Client: A tyrosine in one of the target's loops stands out at this site, beside a run of strands. The protein is a beta/gamma crystallin 'Greek key' domain-containing protein from Nostocales.

Target sequence: MKKLHKLLMTTTVIFSILGWNIHTTQAQNSPKLIAAYNSTKNDSDVGIKQDCISFFYDSGDFLEKCSSFINSGYTRPRTRITNIEGIWKRTGDLIYVRVRSSAGLSGERKYQIIPEGLLNLDTGTRLTKQ

Starting minibinder: MDEIEKEKEKEEVTKMIKFIAKLLKKLSSSPGFSKKPQKIVLERAKKALKSSSDDGDVVVDEFKDIFEELFDIYIDALNMDKL

Here is the predicted structure of the unmutated complex.
Amino acid sequence: MKKLHKLLMTTTVIFSILGWNIHTTQAQNSPKLIAAYNSTKNDSDVGIKQDCISFFYDSGDFLEKCSSFINSGYTRPRTRITNIEGIWKRTGDLIYVRVRSSAGLSGERKYQIIPEGLLNLDTGTRLTKQ
Amino acid sequence: MDEIEKEKEKEEVTKMIKFIAKLLKKLSSSPGFSKKPQKIVLERAKKALKSSSDDGDVVVDEFKDIFEELFDIYIDALNMDKL
Repeated sequence: MKKLHKLLMTTTVIFSILGWNIHTTQAQNSPKLIAAYNSTKNDSDVGIKQDCISFFYDSGDFLEKCSSFINSGYTRPRTRITNIEGIWKRTGDLIYVRVRSSAGLSGERKYQIIPEGLLNLDTGTRLTKQ
Repeated sequence: MDEIEKEKEKEEVTKMIKFIAKLLKKLSSSPGFSKKPQKIVLERAKKALKSSSDDGDVVVDEFKDIFEELFDIYIDALNMDKL
């Protein structure tokens, strides 16, 4: 291919690819999801069922989204959506998470990596791989 | 209000009080929430009981409002693995 022909095709492709590559390069600075887990907490005594998805990012960021269904029989059934943010680190088969809720509460969690997903060592809740 | 309806309402209020006590017991096992939910609910329950001799519908509505606040506190505790 002649140098000028290659430059013109490269310039046209570079404009499309450079826009895409610049976008891709910025995406390399963005957190990448490496694992996601589902969990359910069911407290039938009080009529609350909570379903959560926990997201672990390669940046060390943690995000958890929960849908809580309240059906106690004393109030109108309703759903509450909540988000939990945090940071995580792994040591062997243990994962430590420091979390903060949208309500401004903070906490710490300890998970054990198991074949099926994660075991919450504080609550006994099992998180299953998506 | 006849005596049968009055007795049913008294039974419903008793069930609501027992349910509140159950919620508080579950929350009291969490050191981050035990003092705040108990204080809020006790103050509101005292207000609702004080008005109960005059208007049963008002008492039931106050307990429903208490339940809504307790459920939000309970969910916040669940979110933080405090239960």

How does the binder sit?

Consultant: Its first and third helices flank that residue, target Tyr74, and the third continues across the strands. All structures and outcomes here are computed, and no experiment confirms them.

Client: What about L78Q? In helix 3, the backbone of binder Leu78 hydrogen-bonds to target Lys41.

Consultant: Predicted binding is unchanged. Glutamine rests against Lys41 without that bond, which seems dispensable. The starting sequence remains the working design.

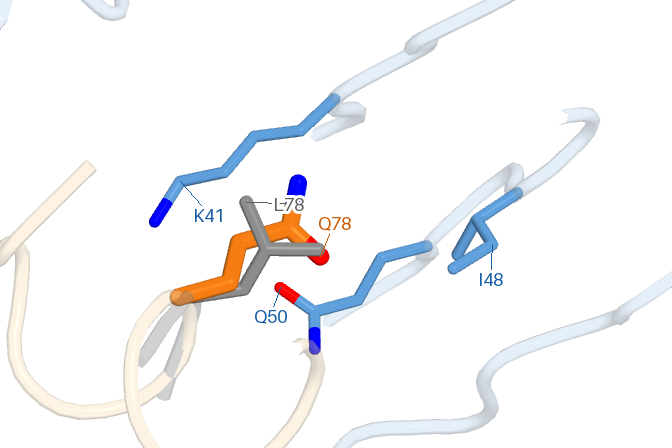
L78Q beside target Lys41, Ile48 and Gln50, with the old side chain gray, the new one orange and target residues blue. Each close-up shows one of several predicted models, with close polar atoms joined by dashes; only those that persist from model to model count as bonds in the text.

Client: And K22N, in helix 1? The lysine lies against target Asp45 and bonds to its backbone.

Consultant: Predicted affinity holds steady, so the change is left out. Asparagine only grazes target Asp45 and Val46, suggesting that the lysine's bond adds little.

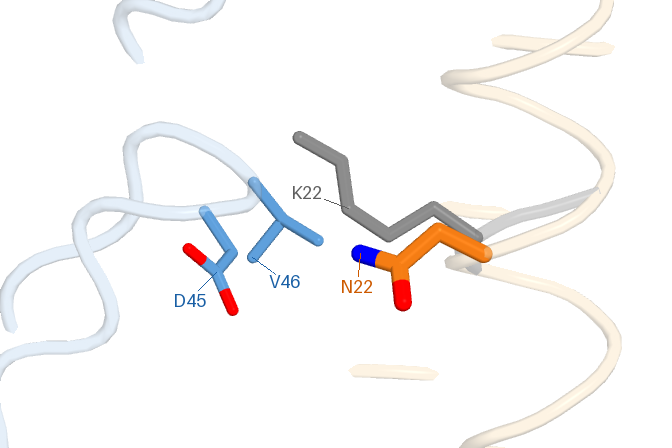
K22N near target Asp45 and Val46.

Client: Suppose K26R comes with I75V. Binder Lys26 pairs with target Asp43 and Asp45, while Ile75 meets target Ser68, Ile70 and Arg80.

Consultant: This mutant leaves predicted binding where it was and is set aside. Arginine keeps both salt bridges; valine keeps those contacts and adds target Ile48. Preserving charge and hydrophobicity probably explains the tolerance.

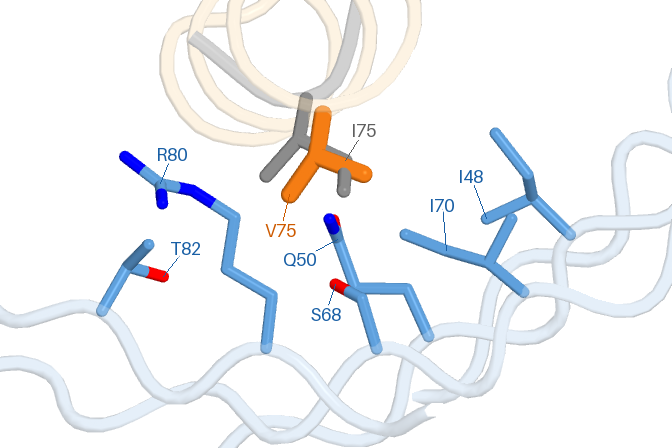
I75V among target Ile48, Ser68, Ile70 and Arg80.

Client: What does I75N do at that same spot?

Consultant: Predicted affinity falls. Asparagine hydrogen-bonds to target Gln50 and Ser68 but gives up the packing, and binder Glu68 loses its salt bridge to target Arg78. The new bonds apparently cannot replace nonpolar contact, so isoleucine stays.

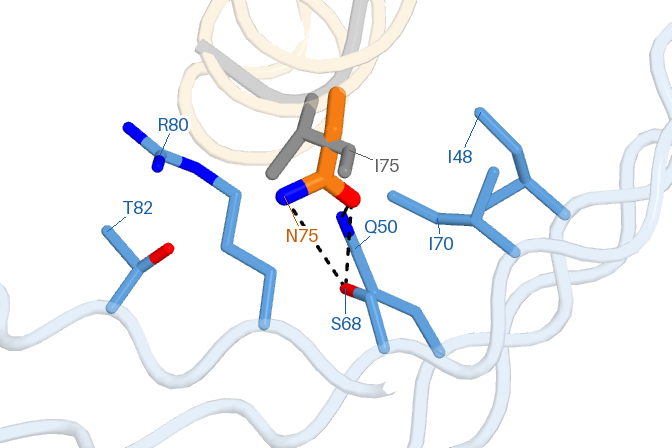
I75N among target Gln50, Ser68, Ile70 and Arg80.

Client: How about F67I? This helix 3 phenylalanine leans on target Tyr74 and Thr75.

Consultant: Predicted binding is improved, and the mutant becomes the working design. Isoleucine touches the same pair, while binder Lys22 and Phe71 gain contact with target Val46, and binder Ile75 with target Ile48. The smaller side chain may let the helices settle more snugly.

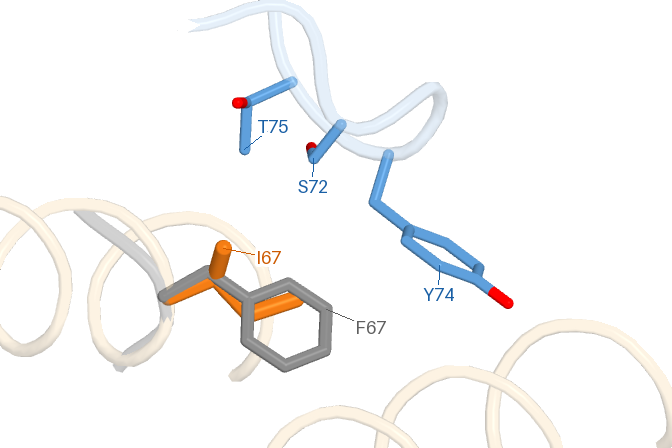
F67I beside target Tyr74 and Thr75.

Client: Take D72R with L78W. Binder Asp72 forms salt bridges with target Arg78 and Arg80; Leu78 touches target Lys41 and Gln50.

Consultant: Predicted affinity stays level, and neither is adopted. The new arginine sits near the like charge of target Arg80, while tryptophan spreads over target Lys41, Asn42, Asp43, Ile48 and Gln50. Extra packing might offset lost salt bridges, or both changes might matter little.

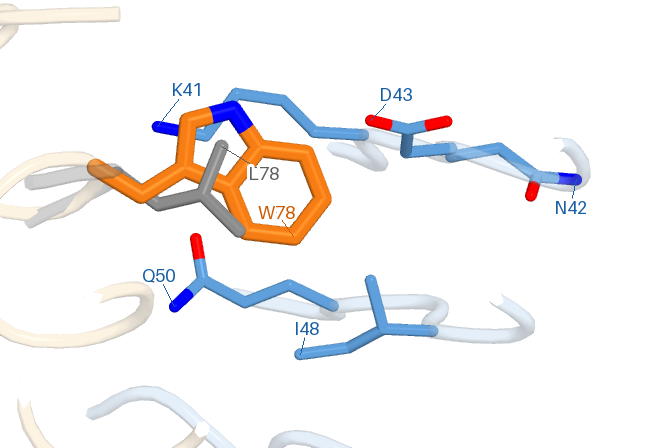
L78W beside target Lys41, Asn42, Asp43, Ile48 and Gln50.

Client: What happens with Y74N? The binder's own Tyr74 hydrogen-bonds to target Asp43 and lies against Ile48.

Consultant: Predicted affinity falls sharply, so tyrosine stays. Asparagine makes no lasting contact. It is probably too short to do either job: covering a hydrophobic strand residue or reaching the carboxylate.

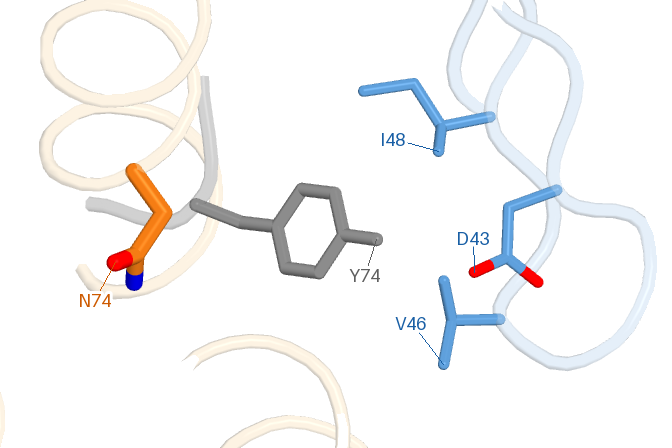
Y74N near target Asp43, Val46 and Ile48.

Client: And F71S? Binder Phe71 covers target Val46, Ile48, Ile70 and Ser72.

Consultant: Predicted binding is essentially unchanged, and the working design stands. Serine merely brushes target Ile48, Ile70 and Arg78. The contacts don't explain why losing so much packing costs so little.

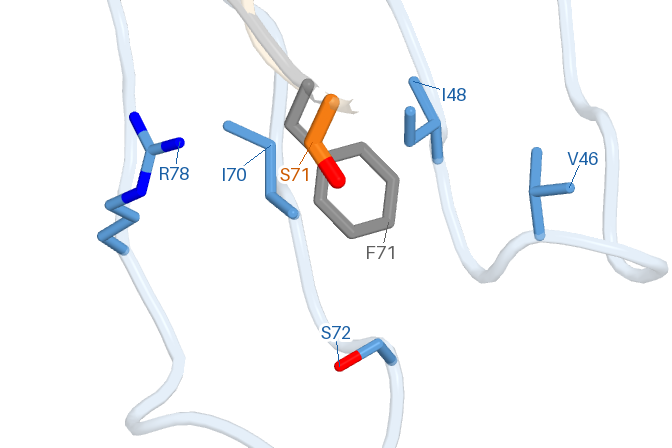
F71S near target Val46, Ile48, Ile70, Ser72 and Arg78.

Client: Consider K64Y with D72Q. Binder Lys64 touches target Thr75, and Asp72 bridges the two target arginines.

Consultant: Together they reduce predicted binding and are dropped. Tyrosine contacts target Tyr74 instead, and glutamine keeps only a hydrogen bond to target Arg80. Lost charge pairing could contribute, but the D72R mutant lost it without a net penalty, so the cause is uncertain.

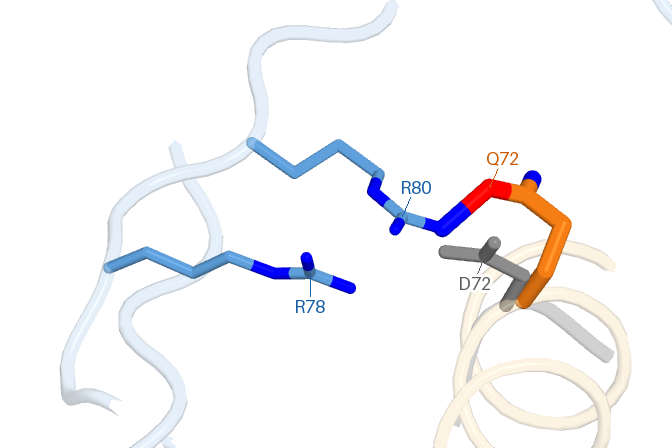
D72Q beside target Arg78 and Arg80.

Client: What of L42A, in helix 2, with K82A, near the binder's C-terminus? Neither residue steadily touches the target.

Consultant: Predicted affinity rises, and both join the working design. The alanines make no steady contact either, so the interface offers no explanation. An effect on the binder's own conformation is possible, but neither change can be credited alone.

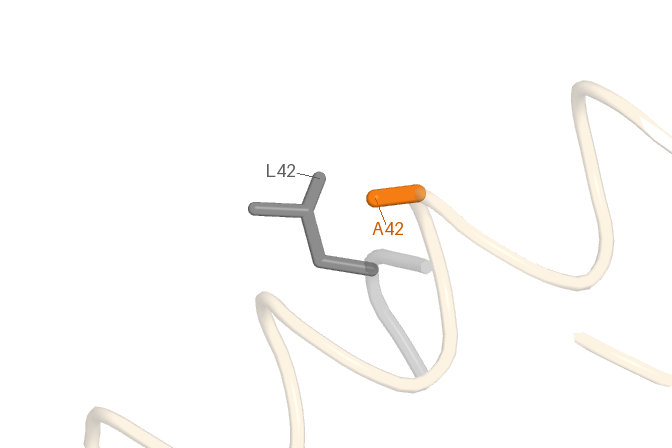
L42A, with no target residue close enough to draw.

Client: How does F71S fare on this background, where Phe71 covers the same four target residues?

Consultant: Again predicted binding is about the same, and phenylalanine is retained. Serine hardly reaches the target, while binder Tyr74 picks up target Val46, perhaps compensating in part.

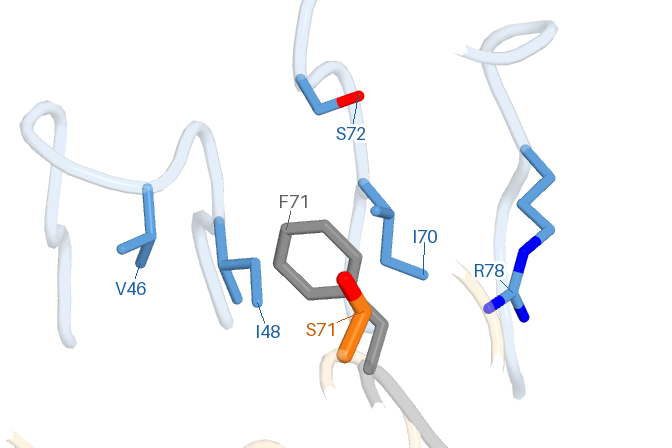
F71S near target Val46, Ile48, Ile70, Ser72 and Arg78.

Client: And K39Q with M80T? Binder Lys39, in helix 2, has no steady contact; Met80, ending helix 3, rests on target Leu105 and Ser106.

Consultant: Predicted binding is reduced, so the pair is discarded. Glutamine makes no steady contact. Threonine keeps both partners and adds target Val99, but binder Phe33 loses target Leu105. Packing there may be poorer, though this mutant cannot separate the two changes.

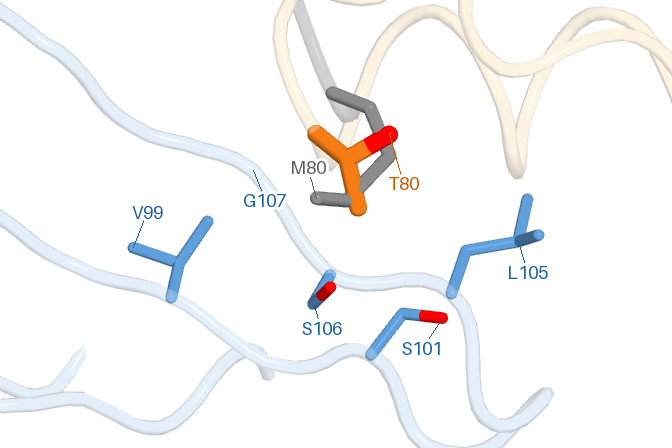
M80T among target Val99, Ser101, Leu105 and Ser106.

Client: What about K64R, where the binder's lysine touches target Thr75?

Consultant: There is no real shift in predicted affinity, so lysine stays. Arginine keeps that contact and bonds to the backbone of target Tyr74, apparently to little benefit.

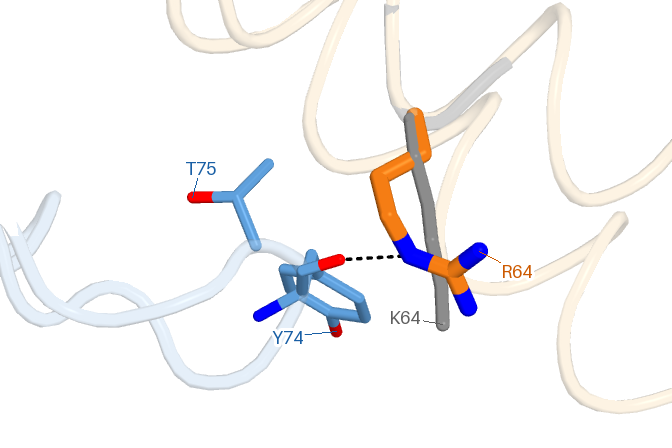
K64R beside target Tyr74 and Thr75.

Client: Suppose I17K accompanies L78Q. Binder Ile17, in helix 1, has no steady target contact, while Leu78 meets target Lys41 and Gln50.

Consultant: Predicted affinity falls, and neither carries forward. Glutamine keeps leucine's contacts, and lysine gains none. Since L78Q alone was neutral earlier, I17K may be disturbing the binder's own packing, although the background also differs.

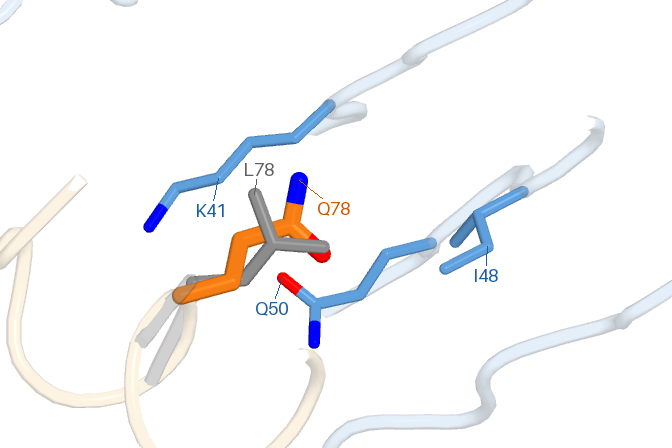
L78Q beside target Lys41, Ile48 and Gln50.

Client: And M80T alone, replacing the methionine on target Leu105 and Ser106?

Consultant: It reduces predicted binding by itself, so methionine stays. Threonine touches the same two residues, but a short, polar, beta-branched side chain probably fits them less well and is less suited to a helix.

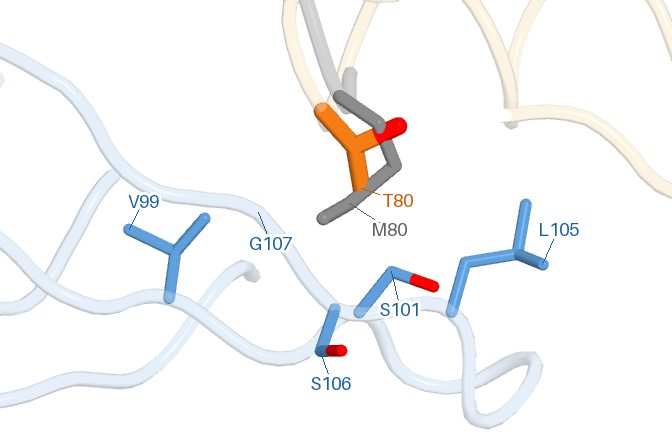
M80T among target Val99, Ser101, Leu105 and Ser106.

Client: What does E68N do? Binder Glu68 lies against target Thr75 and has a backbone hydrogen bond with target Arg78.

Consultant: Predicted binding is unchanged, and the change is passed over. Asparagine preserves both contacts, which evidently need no negative charge.

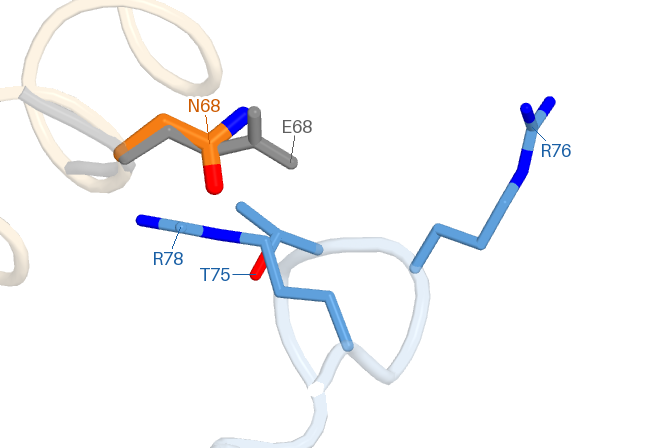
E68N beside target Thr75, Arg76 and Arg78.

Client: Which design comes out best, then?

Consultant: The one carrying F67I, L42A and K82A, which has a confidently modelled interface and higher predicted affinity than the start.

Final sequence: MDEIEKEKEKEEVTKMIKFIAKLLKKLSSSPGFSKKPQKIVAERAKKALKSSSDDGDVVVDEFKDIIEELFDIYIDALNMDAL

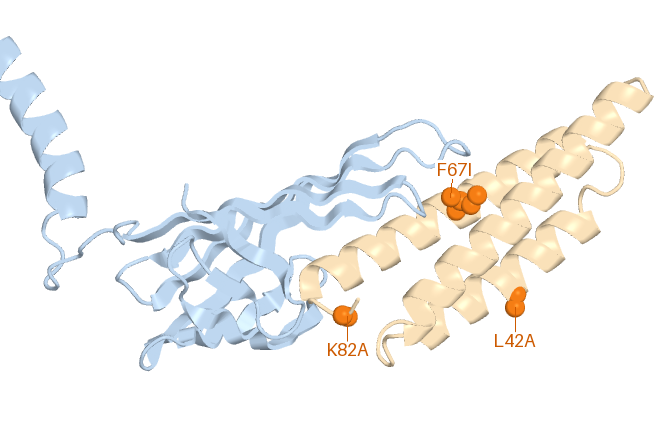
The final complex, with the target pale blue, the binder pale orange and side chains that differ from the start as orange spheres.

Client: So what does this target want from a binder?

Consultant: The predictions favor three side chains on helix 3: tyrosine at 74, reaching target Asp43 and Ile48; a hydrophobic residue at 75, against target Ile70; and methionine at 80, on target Leu105. They also prefer isoleucine to phenylalanine at 67, beside the target's loop tyrosine, and the alanine pair at 42 and 82, away from the interface.

Binder positions 22, 64, 68, 71 and 78 each tolerate at least one substitution. Binder Phe19, Asn79 and Asp81 make several contacts but are never varied, so their importance is unknown. Above all, the predictions argue against short polar side chains at binder positions 74, 75 and 80, even where they would add hydrogen bonds.